# Side-chain replacements in a nanobody against a glyoxalase-like domain protein

The target is a glyoxalase-like domain protein from Planctomycetales.

Target sequence: MPQTNPAIQELVPLLYVEDASRSTEFYCDQLGFEMKLKWEPEGNLAWCRLERGNAALMLQLACPDEDGTAAERCKGVGFFFLCDDAQAVYEELSSRGLTLEPPQVAFYGMNQLFMKDPDGYQLCFQNQVELAVE

Starting nanobody, numbered sequentially along the chain: QVQLQESGGGLVQPGGSLRLSCAASGFTSFIVYEYWVRQAPEKGLEWVSTIFMKNGNTYYKDSVKGRFTVSRDNAKNTLYLQMNSLKPEDAAQYYCAALVKIGKRQIAYRGQGTQVTVSS

Here is the predicted structure of the unmutated complex.
Amino acid sequence: MPQTNPAIQELVPLLYVEDASRSTEFYCDQLGFEMKLKWEPEGNLAWCRLERGNAALMLQLACPDEDGTAAERCKGVGFFFLCDDAQAVYEELSSRGLTLEPPQVAFYGMNQLFMKDPDGYQLCFQNQVELAVE
Amino acid sequence: QVQLQESGGGLVQPGGSLRLSCAASGFTSFIVYEYWVRQAPEKGLEWVSTIFMKNGNTYYKDSVKGRFTVSRDNAKNTLYLQMNSLKPEDAAQYYCAALVKIGKRQIAYRGQGTQVTVSS
């Protein structure tokens, strides 16, 4: 008998954050993400889904007793966003007032714009470049 | 194509100075930025400094700020790295590199490198 193999279609990370308003200002106002869904019990933002192009992530207000410190939460993870042109992203974000280190080309052929969000989560916007071999 | 040729490496004592040069030729008007990377034995490539062609802004790895200066002579198409107060940990093969953008294509060119040795 055939078995159904369920499809896994997307990975959408959930980031626990200390201040949901601060994080949404960073991702939406500075990084140009759009809030698609939110949950605001009693008028306070507790969770949201953010999107830009095909990228999505969720933010959730951390509970200090259960979710550790910001430093503990961001260890061991980095979020890599594939984009058309990391240089163009750098210019866009710089024009909005972000102070960023410029993109750097990694030895494996990615132009990479690294930054950290307000909680210390490492982000990278990157695109493939050709490595000239001569 | 862009060709990059480094020169100016050598042996210096701790605290000494060197100036590296990188002559660029070819389609240099399409360079977005130029940069220096270095590689010590048994280590990966480490970014050192960048200069943007559009505005001339310069950027440095924290460990070299205040000691290294990147600059460009646009008339000579030559990138420079002035290295002062050299330390043993600065010893490495230094590479000049450029990111070129032509339409949607982005191509990174890198030179052959020049060796900087700091005697302990």

All structures and effects on binding described here are computed predictions, and none has been measured.

## Design 1: E34M

The replacement E34M puts methionine in place of the binder's Glu34, a CDR1 residue with no lasting contact with the target. Predicted binding is essentially unchanged. Met34 does not engage the target either, which probably explains why the charge matters little. The starting sequence remains the baseline, the best design so far.

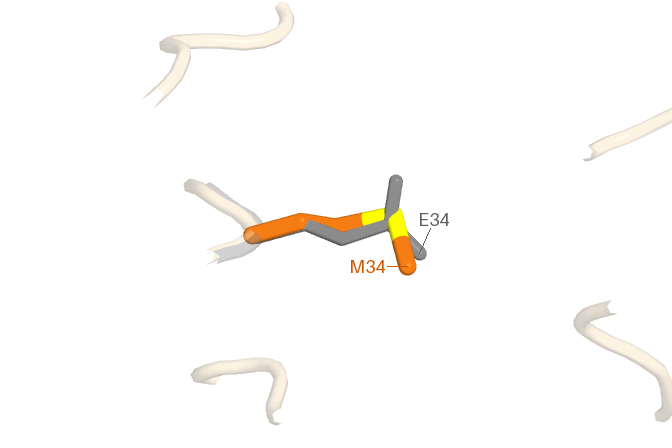
E34M, with no target residue near enough to draw; close-ups show the old side chain in gray, the new in orange and target residues in blue. Here and below, any dashes link polar atoms that lie close in one sampled model; the text counts only contacts that most of the models share.

## Design 2: Y33S and K101N

The binder's Tyr33, in CDR1, rests against target Gln87 and hydrogen-bonds to Asn111 and the Pro103 backbone, while its Lys101, in CDR3, forms a salt bridge with target Asp85. With Y33S and K101N, the design is a comparable predicted binder and is not kept. Neither new residue holds a contact. Binder Trp47 gains target Glu101, and binder Leu99 loses target Val129. The original polar contacts appear dispensable.

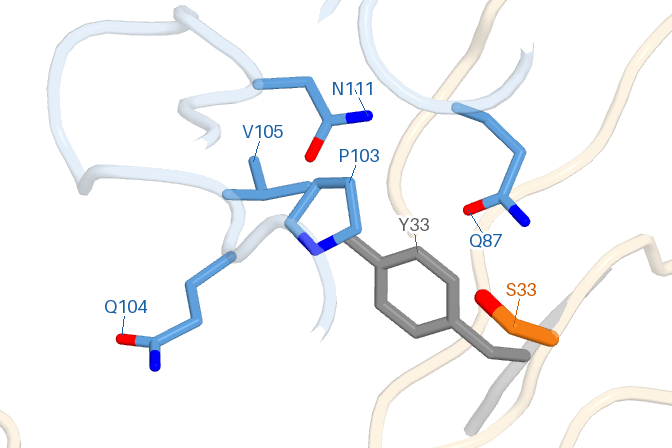
Y33S beside target Gln87, Pro103, Val105 and Asn111.

## Design 3: L99Q

Leu99, in the binder's CDR3, lies against target Val129. L99Q gives a far poorer predicted binder. No reliable bound arrangement emerges, so the contacts of Gln99 are unknown. Plausibly, a polar amide beside a valine gives up water without finding a hydrogen-bond partner in return.

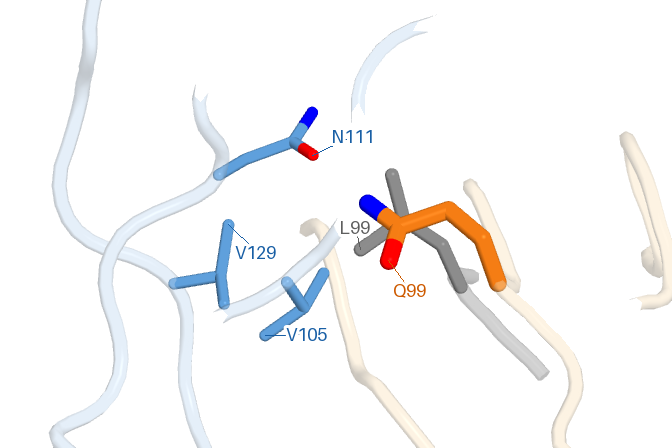
L99Q with target Val105, Asn111 and Val129.

## Design 4: T28I and Q106S

T28I changes a CDR1 residue that does not engage the target. Q106S shortens Gln106 of CDR3, which hydrogen-bonds to target Asp85 and Asn127, touches Val129 and pairs its backbone with that of Glu130. The result is a poorer predicted binder. Ser106 keeps the backbone bond and the Val129 contact but loses Asp85 and Asn127, while Ile28 adds no contact. Serine's short reach is the likelier cause, although neither replacement is tested alone.

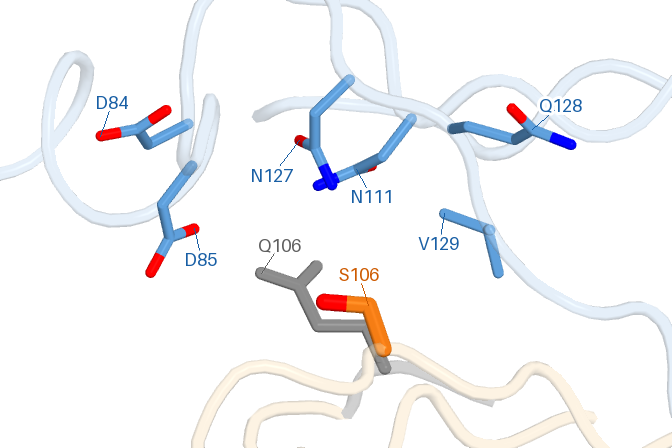
Q106S among target Asp85, Asn127 and Val129.

## Design 5: Y33L

Y33L removes the binder tyrosine that meets target Gln87, Pro103 and Asn111. This design is neither a better nor a poorer predicted binder, and the baseline stands. Leu33 still touches Gln87, but its side chain cannot hydrogen-bond. Binder Val32 and Leu99 lose their contacts, and binder Trp47 gains target Glu101. Again, the tyrosine's hydrogen bonds seem to bring little net benefit.

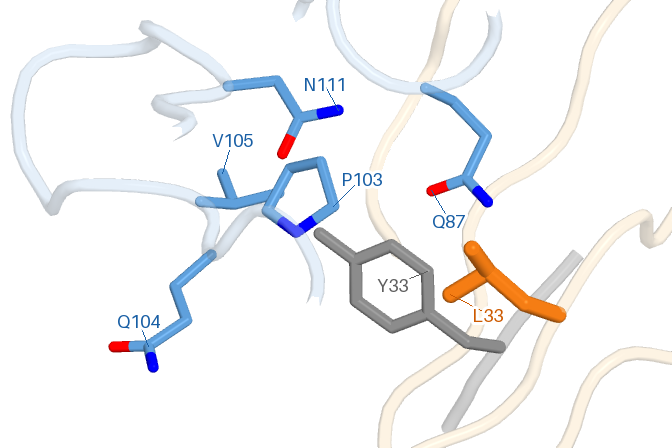
Y33L near target Gln87, Pro103 and Asn111.

## Design 6: Y33N and Q106R

Y33N replaces the same tyrosine, and Q106R replaces the glutamine bonded to target Asp85 and Asn127. Together they make a poorer predicted binder. Asn33 only grazes target Gln87. Arg106 keeps target Val129 and Glu130 and forms a salt bridge with Asp85, but loses Asn127. Binder Lys101 gives up its own bridge to Asp85, and binder Val32 and Leu99 disengage. The new ion pair may simply displace an existing one, though the pair of replacements leaves the cause open.

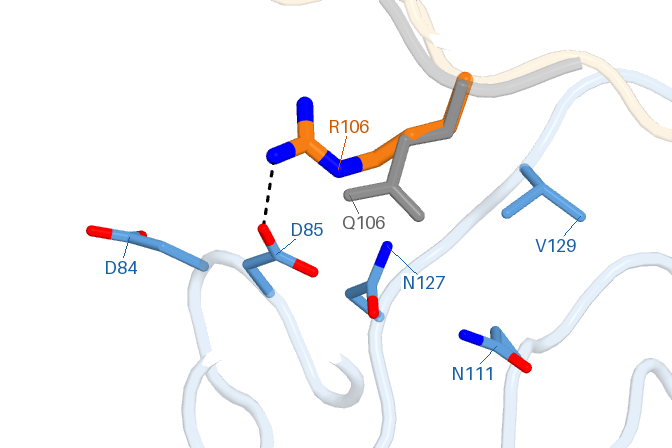
Q106R with target Asp85, Asn127 and Val129.

## Design 7: E34M and F52R

E34M, at a position without target contacts, returns alongside F52R. The binder's Phe52, in CDR2, sits against target Gln87, Tyr90 and Pro102. The combination is a poorer predicted binder. Arg52 trades those contacts for a salt bridge with target Glu91, and Met34 remains unengaged. Because E34M alone is neutral, the arginine is probably responsible.

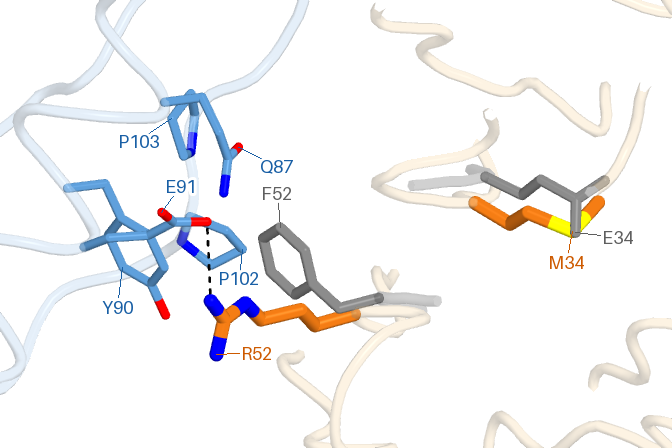
F52R and E34M, with target Gln87, Tyr90, Glu91 and Pro102.

## Design 8: Y59L

Tyr59 of the binder's CDR2 hydrogen-bonds to target Tyr90 and leans on Pro102. With Y59L, the nanobody is a much poorer predicted binder. It cannot be placed on the target with any certainty, leaving no new contacts to inspect. Aromatic faces sit well against proline rings, so losing the ring may be the cause, but the hydroxyl disappears at the same time.

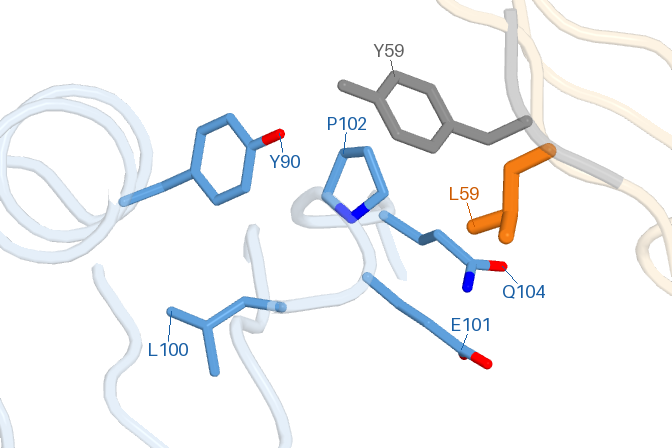
Y59L beside target Tyr90, Glu101 and Pro102.

## Design 9: F52R

F52R alone removes the binder's ring from target Gln87, Tyr90 and Pro102. This too is a poorer predicted binder, so the loss does not require E34M. Here Arg52 touches only Tyr90 and forms no bridge to target Glu91. A long, charged side chain seems ill suited to this largely nonpolar patch in either arrangement.

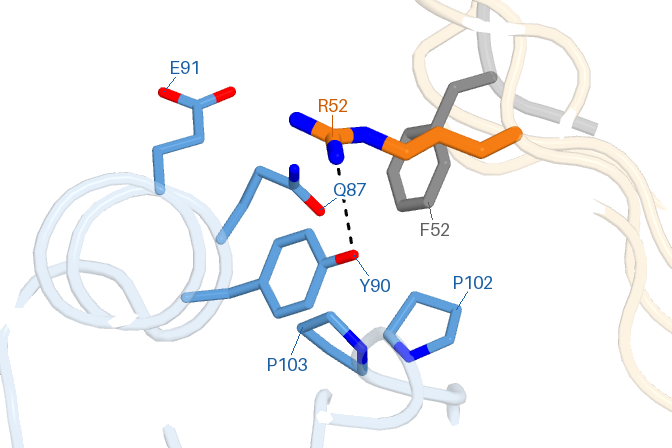
F52R among target Gln87, Tyr90, Glu91 and Pro102.

## Design 10: F52Y and T58A

F52Y adds a hydroxyl to the ring facing that same patch, and T58A trims a CDR2 threonine with no persistent target contact. The design is about as good a predicted binder as the baseline, which is still the starting sequence. Tyr52 keeps target Gln87 and Pro102 and hydrogen-bonds to the former, but loses Tyr90; Ala58 makes no contact. The gain and the loss may cancel.

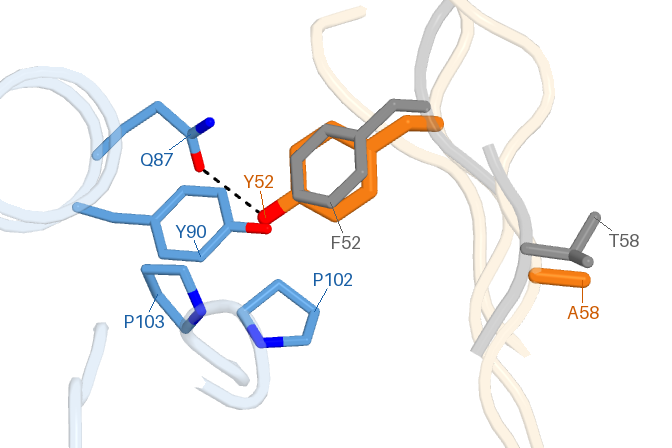
F52Y and T58A, with target Gln87, Tyr90 and Pro102.

## Design 11: Q106F

Q106F exchanges the binder amide that hydrogen-bonds to target Asp85 and Asn127, beside Val129, for a phenyl ring. The design is a better predicted binder and becomes the baseline. Phe106 lies against Asp85, Asn127 and Val129 and preserves the backbone bond to target Glu130, although binder Ala108 loses target Val105. Broad contact from a ring apparently outweighs side-chain hydrogen bonds, which must compete with water.

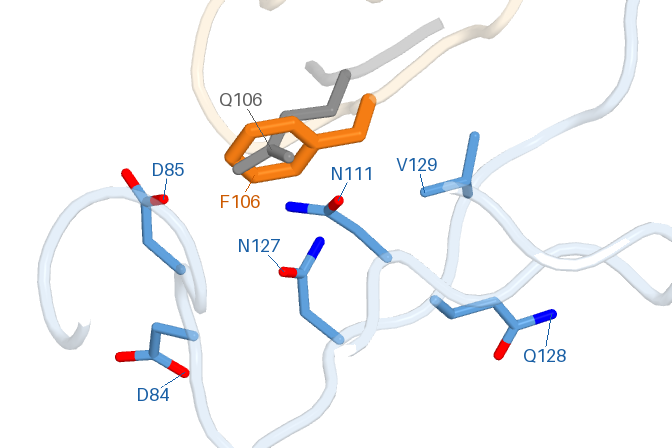
Q106F against target Asp85, Asn127 and Val129.

## Design 12: F106Y

F106Y adds a hydroxyl to the new ring, which covers target Asp85, Asn127 and Val129. A poorer predicted binder results. Tyr106 hydrogen-bonds to Asp85 and reaches target Gln87 but leaves Asn127, while binder Gln112 gains a hydrogen bond to target Glu134. Accommodating the hydroxyl may pull the ring out of its favored position, at a cost the added bonds do not repay.

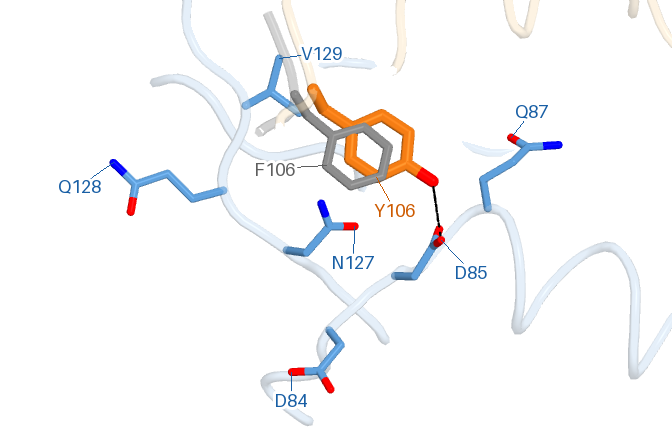
F106Y with target Asp85, Gln87, Asn127 and Val129.

## Design 13: F52L

F52L places a smaller hydrophobic side chain where the binder's Phe52 meets target Gln87, Tyr90 and Pro102. This is a better predicted binder, and the baseline now carries Q106F and F52L. Leu52 only brushes the same residues, while binder Leu99 gains contact with target Val105. The local contacts do not explain the improvement; perhaps less bulk lets the rest of the interface settle closer.

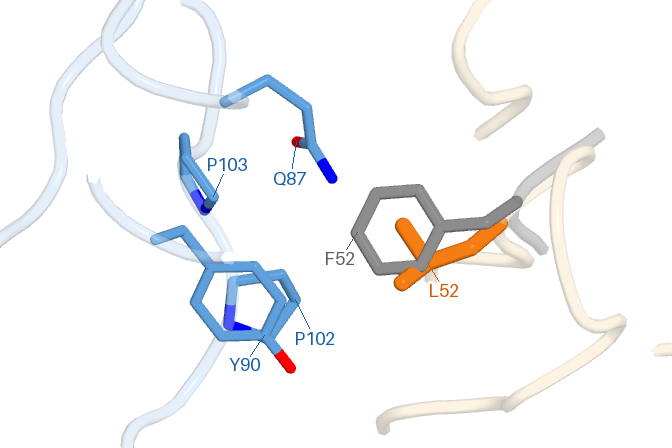
F52L near target Gln87, Tyr90 and Pro102.

## Design 14: Y33R

In this baseline, the binder's Tyr33 lies along target Pro103 and Val105, hydrogen-bonding to their backbones and to Asn111. Y33R makes the nanobody a poorer predicted binder. Arg33 bonds to target Gln87, Asn111 and the Pro103 backbone but loses Val105. Binder Leu99 also leaves Val105, and binder Val32 leaves Gln87. Since serine and leucine are tolerated in earlier designs, arginine's charge or length is a likelier problem than the missing ring.

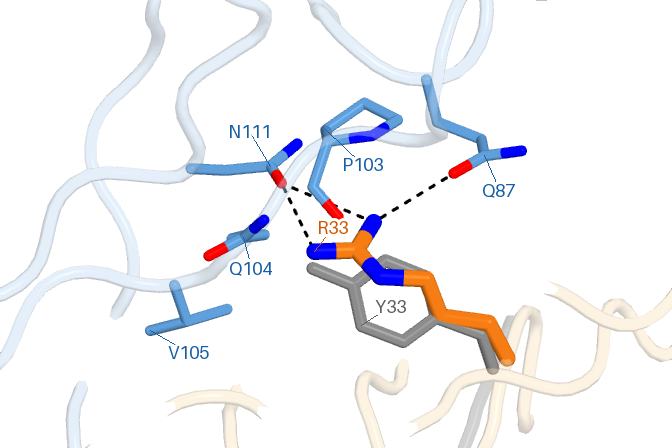
Y33R among target Gln87, Pro103, Val105 and Asn111.

## Design 15: F30S and Y59F

F30S replaces a CDR1 phenylalanine that has no stable target contact. Y59F removes the hydroxyl through which binder Tyr59, resting on target Pro102, bonds to Tyr90. The pair yields a better predicted binder, and both join the baseline. Phe59 stays on Pro102, and Ser30 makes no contact. The contacts do not account for the gain, and neither replacement can be credited alone. Set beside Y59L, however, the result suggests that the ring matters more than the hydroxyl.

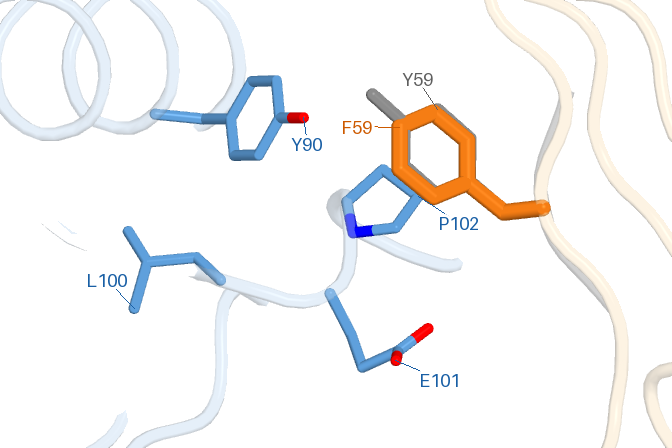
Y59F beside target Tyr90, Leu100, Glu101 and Pro102.

## Design 16: Y35M

The binder's Tyr35, in CDR1, touches target Val105. Y35M leaves predicted binding about level and is not carried forward. Met35 reaches both Val105 and target Phe107, which binder Leu45 now also meets. Among other shifts, binder Tyr33 loses its hydrogen bond to target Pro103 and binder Ile107 leaves target Ala132. A flexible hydrophobic side chain seems to redistribute contacts without net benefit.

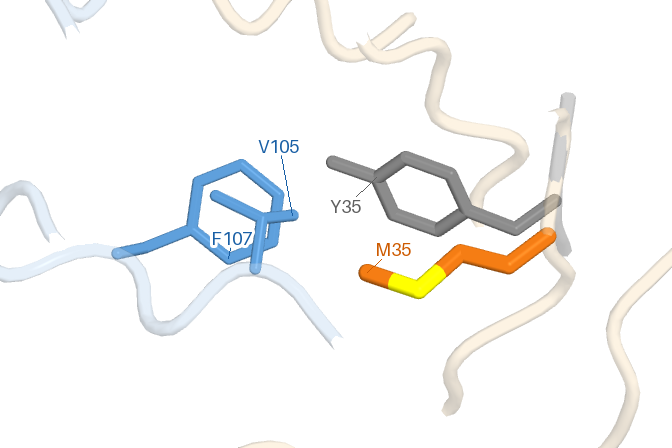
Y35M with target Val105 and Phe107.

## Design 17: A108I and Y109R

In the binder's CDR3, Ala108 pairs its backbone with those of target Glu130 and Ala132, and Tyr109 rests on Ala132. A108I with Y109R produces a far poorer predicted binder. The backbone bonds survive, and Arg109 still touches Ala132. Ile108 adds target Val105, Val129 and Leu131, but binder Tyr35 and Leu99 both lose Val105. The branched isoleucine may wedge these residues away, although the change at position 109 could also contribute.

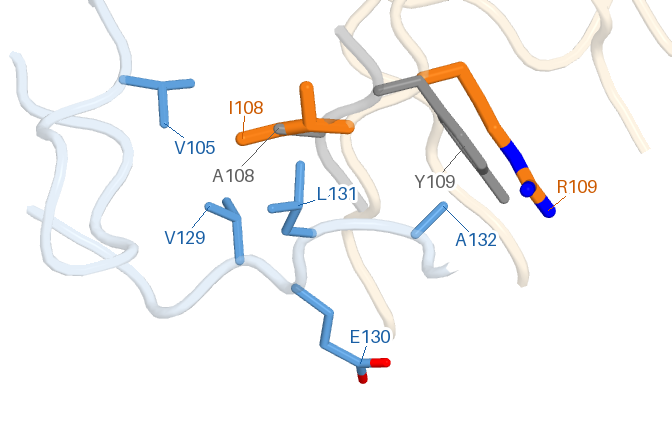
A108I and Y109R along target Val105, Val129, Glu130, Leu131 and Ala132.

## Design 18: F106R

F106R puts arginine in place of the binder ring covering target Asp85, Asn127 and Val129. The design is a poorer predicted binder. Arg106 forms a salt bridge with Asp85 and keeps Val129 and the backbone bond to target Glu130, while binder Ala108 regains target Val105. Contact with Asn127 is lost, as it is with serine and tyrosine here, suggesting that fit matters more than complementary charge.

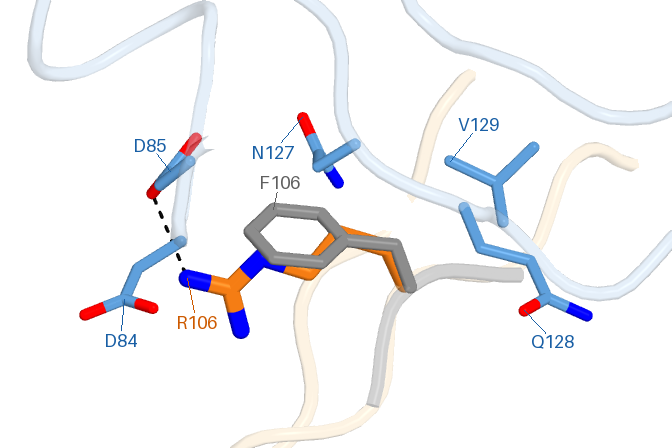
F106R with target Asp84, Asp85, Asn127 and Val129.

## The combination of F30S, F52L, Y59F and Q106F

Design 15, which carries these replacements, is the best overall. It is a far better predicted binder than the starting nanobody, and its interface is modelled with confidence.

Final sequence: QVQLQESGGGLVQPGGSLRLSCAASGFTSSIVYEYWVRQAPEKGLEWVSTILMKNGNTFYKDSVKGRFTVSRDNAKNTLYLQMNSLKPEDAAQYYCAALVKIGKRFIAYRGQGTQVTVSS

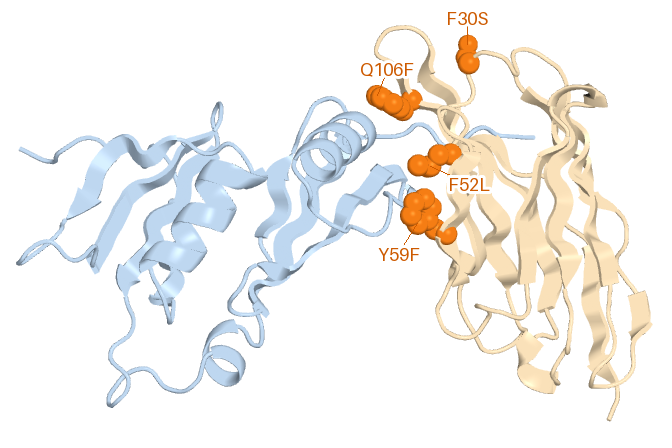
The final complex, with the target in pale blue, the binder in pale orange and side chains that differ from the start as orange spheres.

## What the target asks of a binder

The predictions favor a CDR3 whose backbone, at positions 106 and 108, pairs with target Glu130 and Ala132. Phenylalanine is the best residue tried at binder position 106, covering target Asp85, Asn127 and Val129. Binder Leu99, which finally touches target Val105, Asn111 and Val129, appears to need its nonpolar character. Ala108 and Tyr109 are safest retained, since changing them together is very costly.

In CDR2, the predictions favor hydrophobic side chains against target Tyr90 and Pro102: leucine at position 52 and an aromatic ring at 59, where leucine fares badly. CDR1 is more forgiving, accepting smaller residues such as leucine at 33 and methionine at 34 or 35.

The models disfavor arginine at binder positions 33, 52 and 106, even where it gains a salt bridge or hydrogen bond. Although the site is rich in acidic residues, predicted binding benefits more from nonpolar side chains of suitable size and shape than from added polar contacts.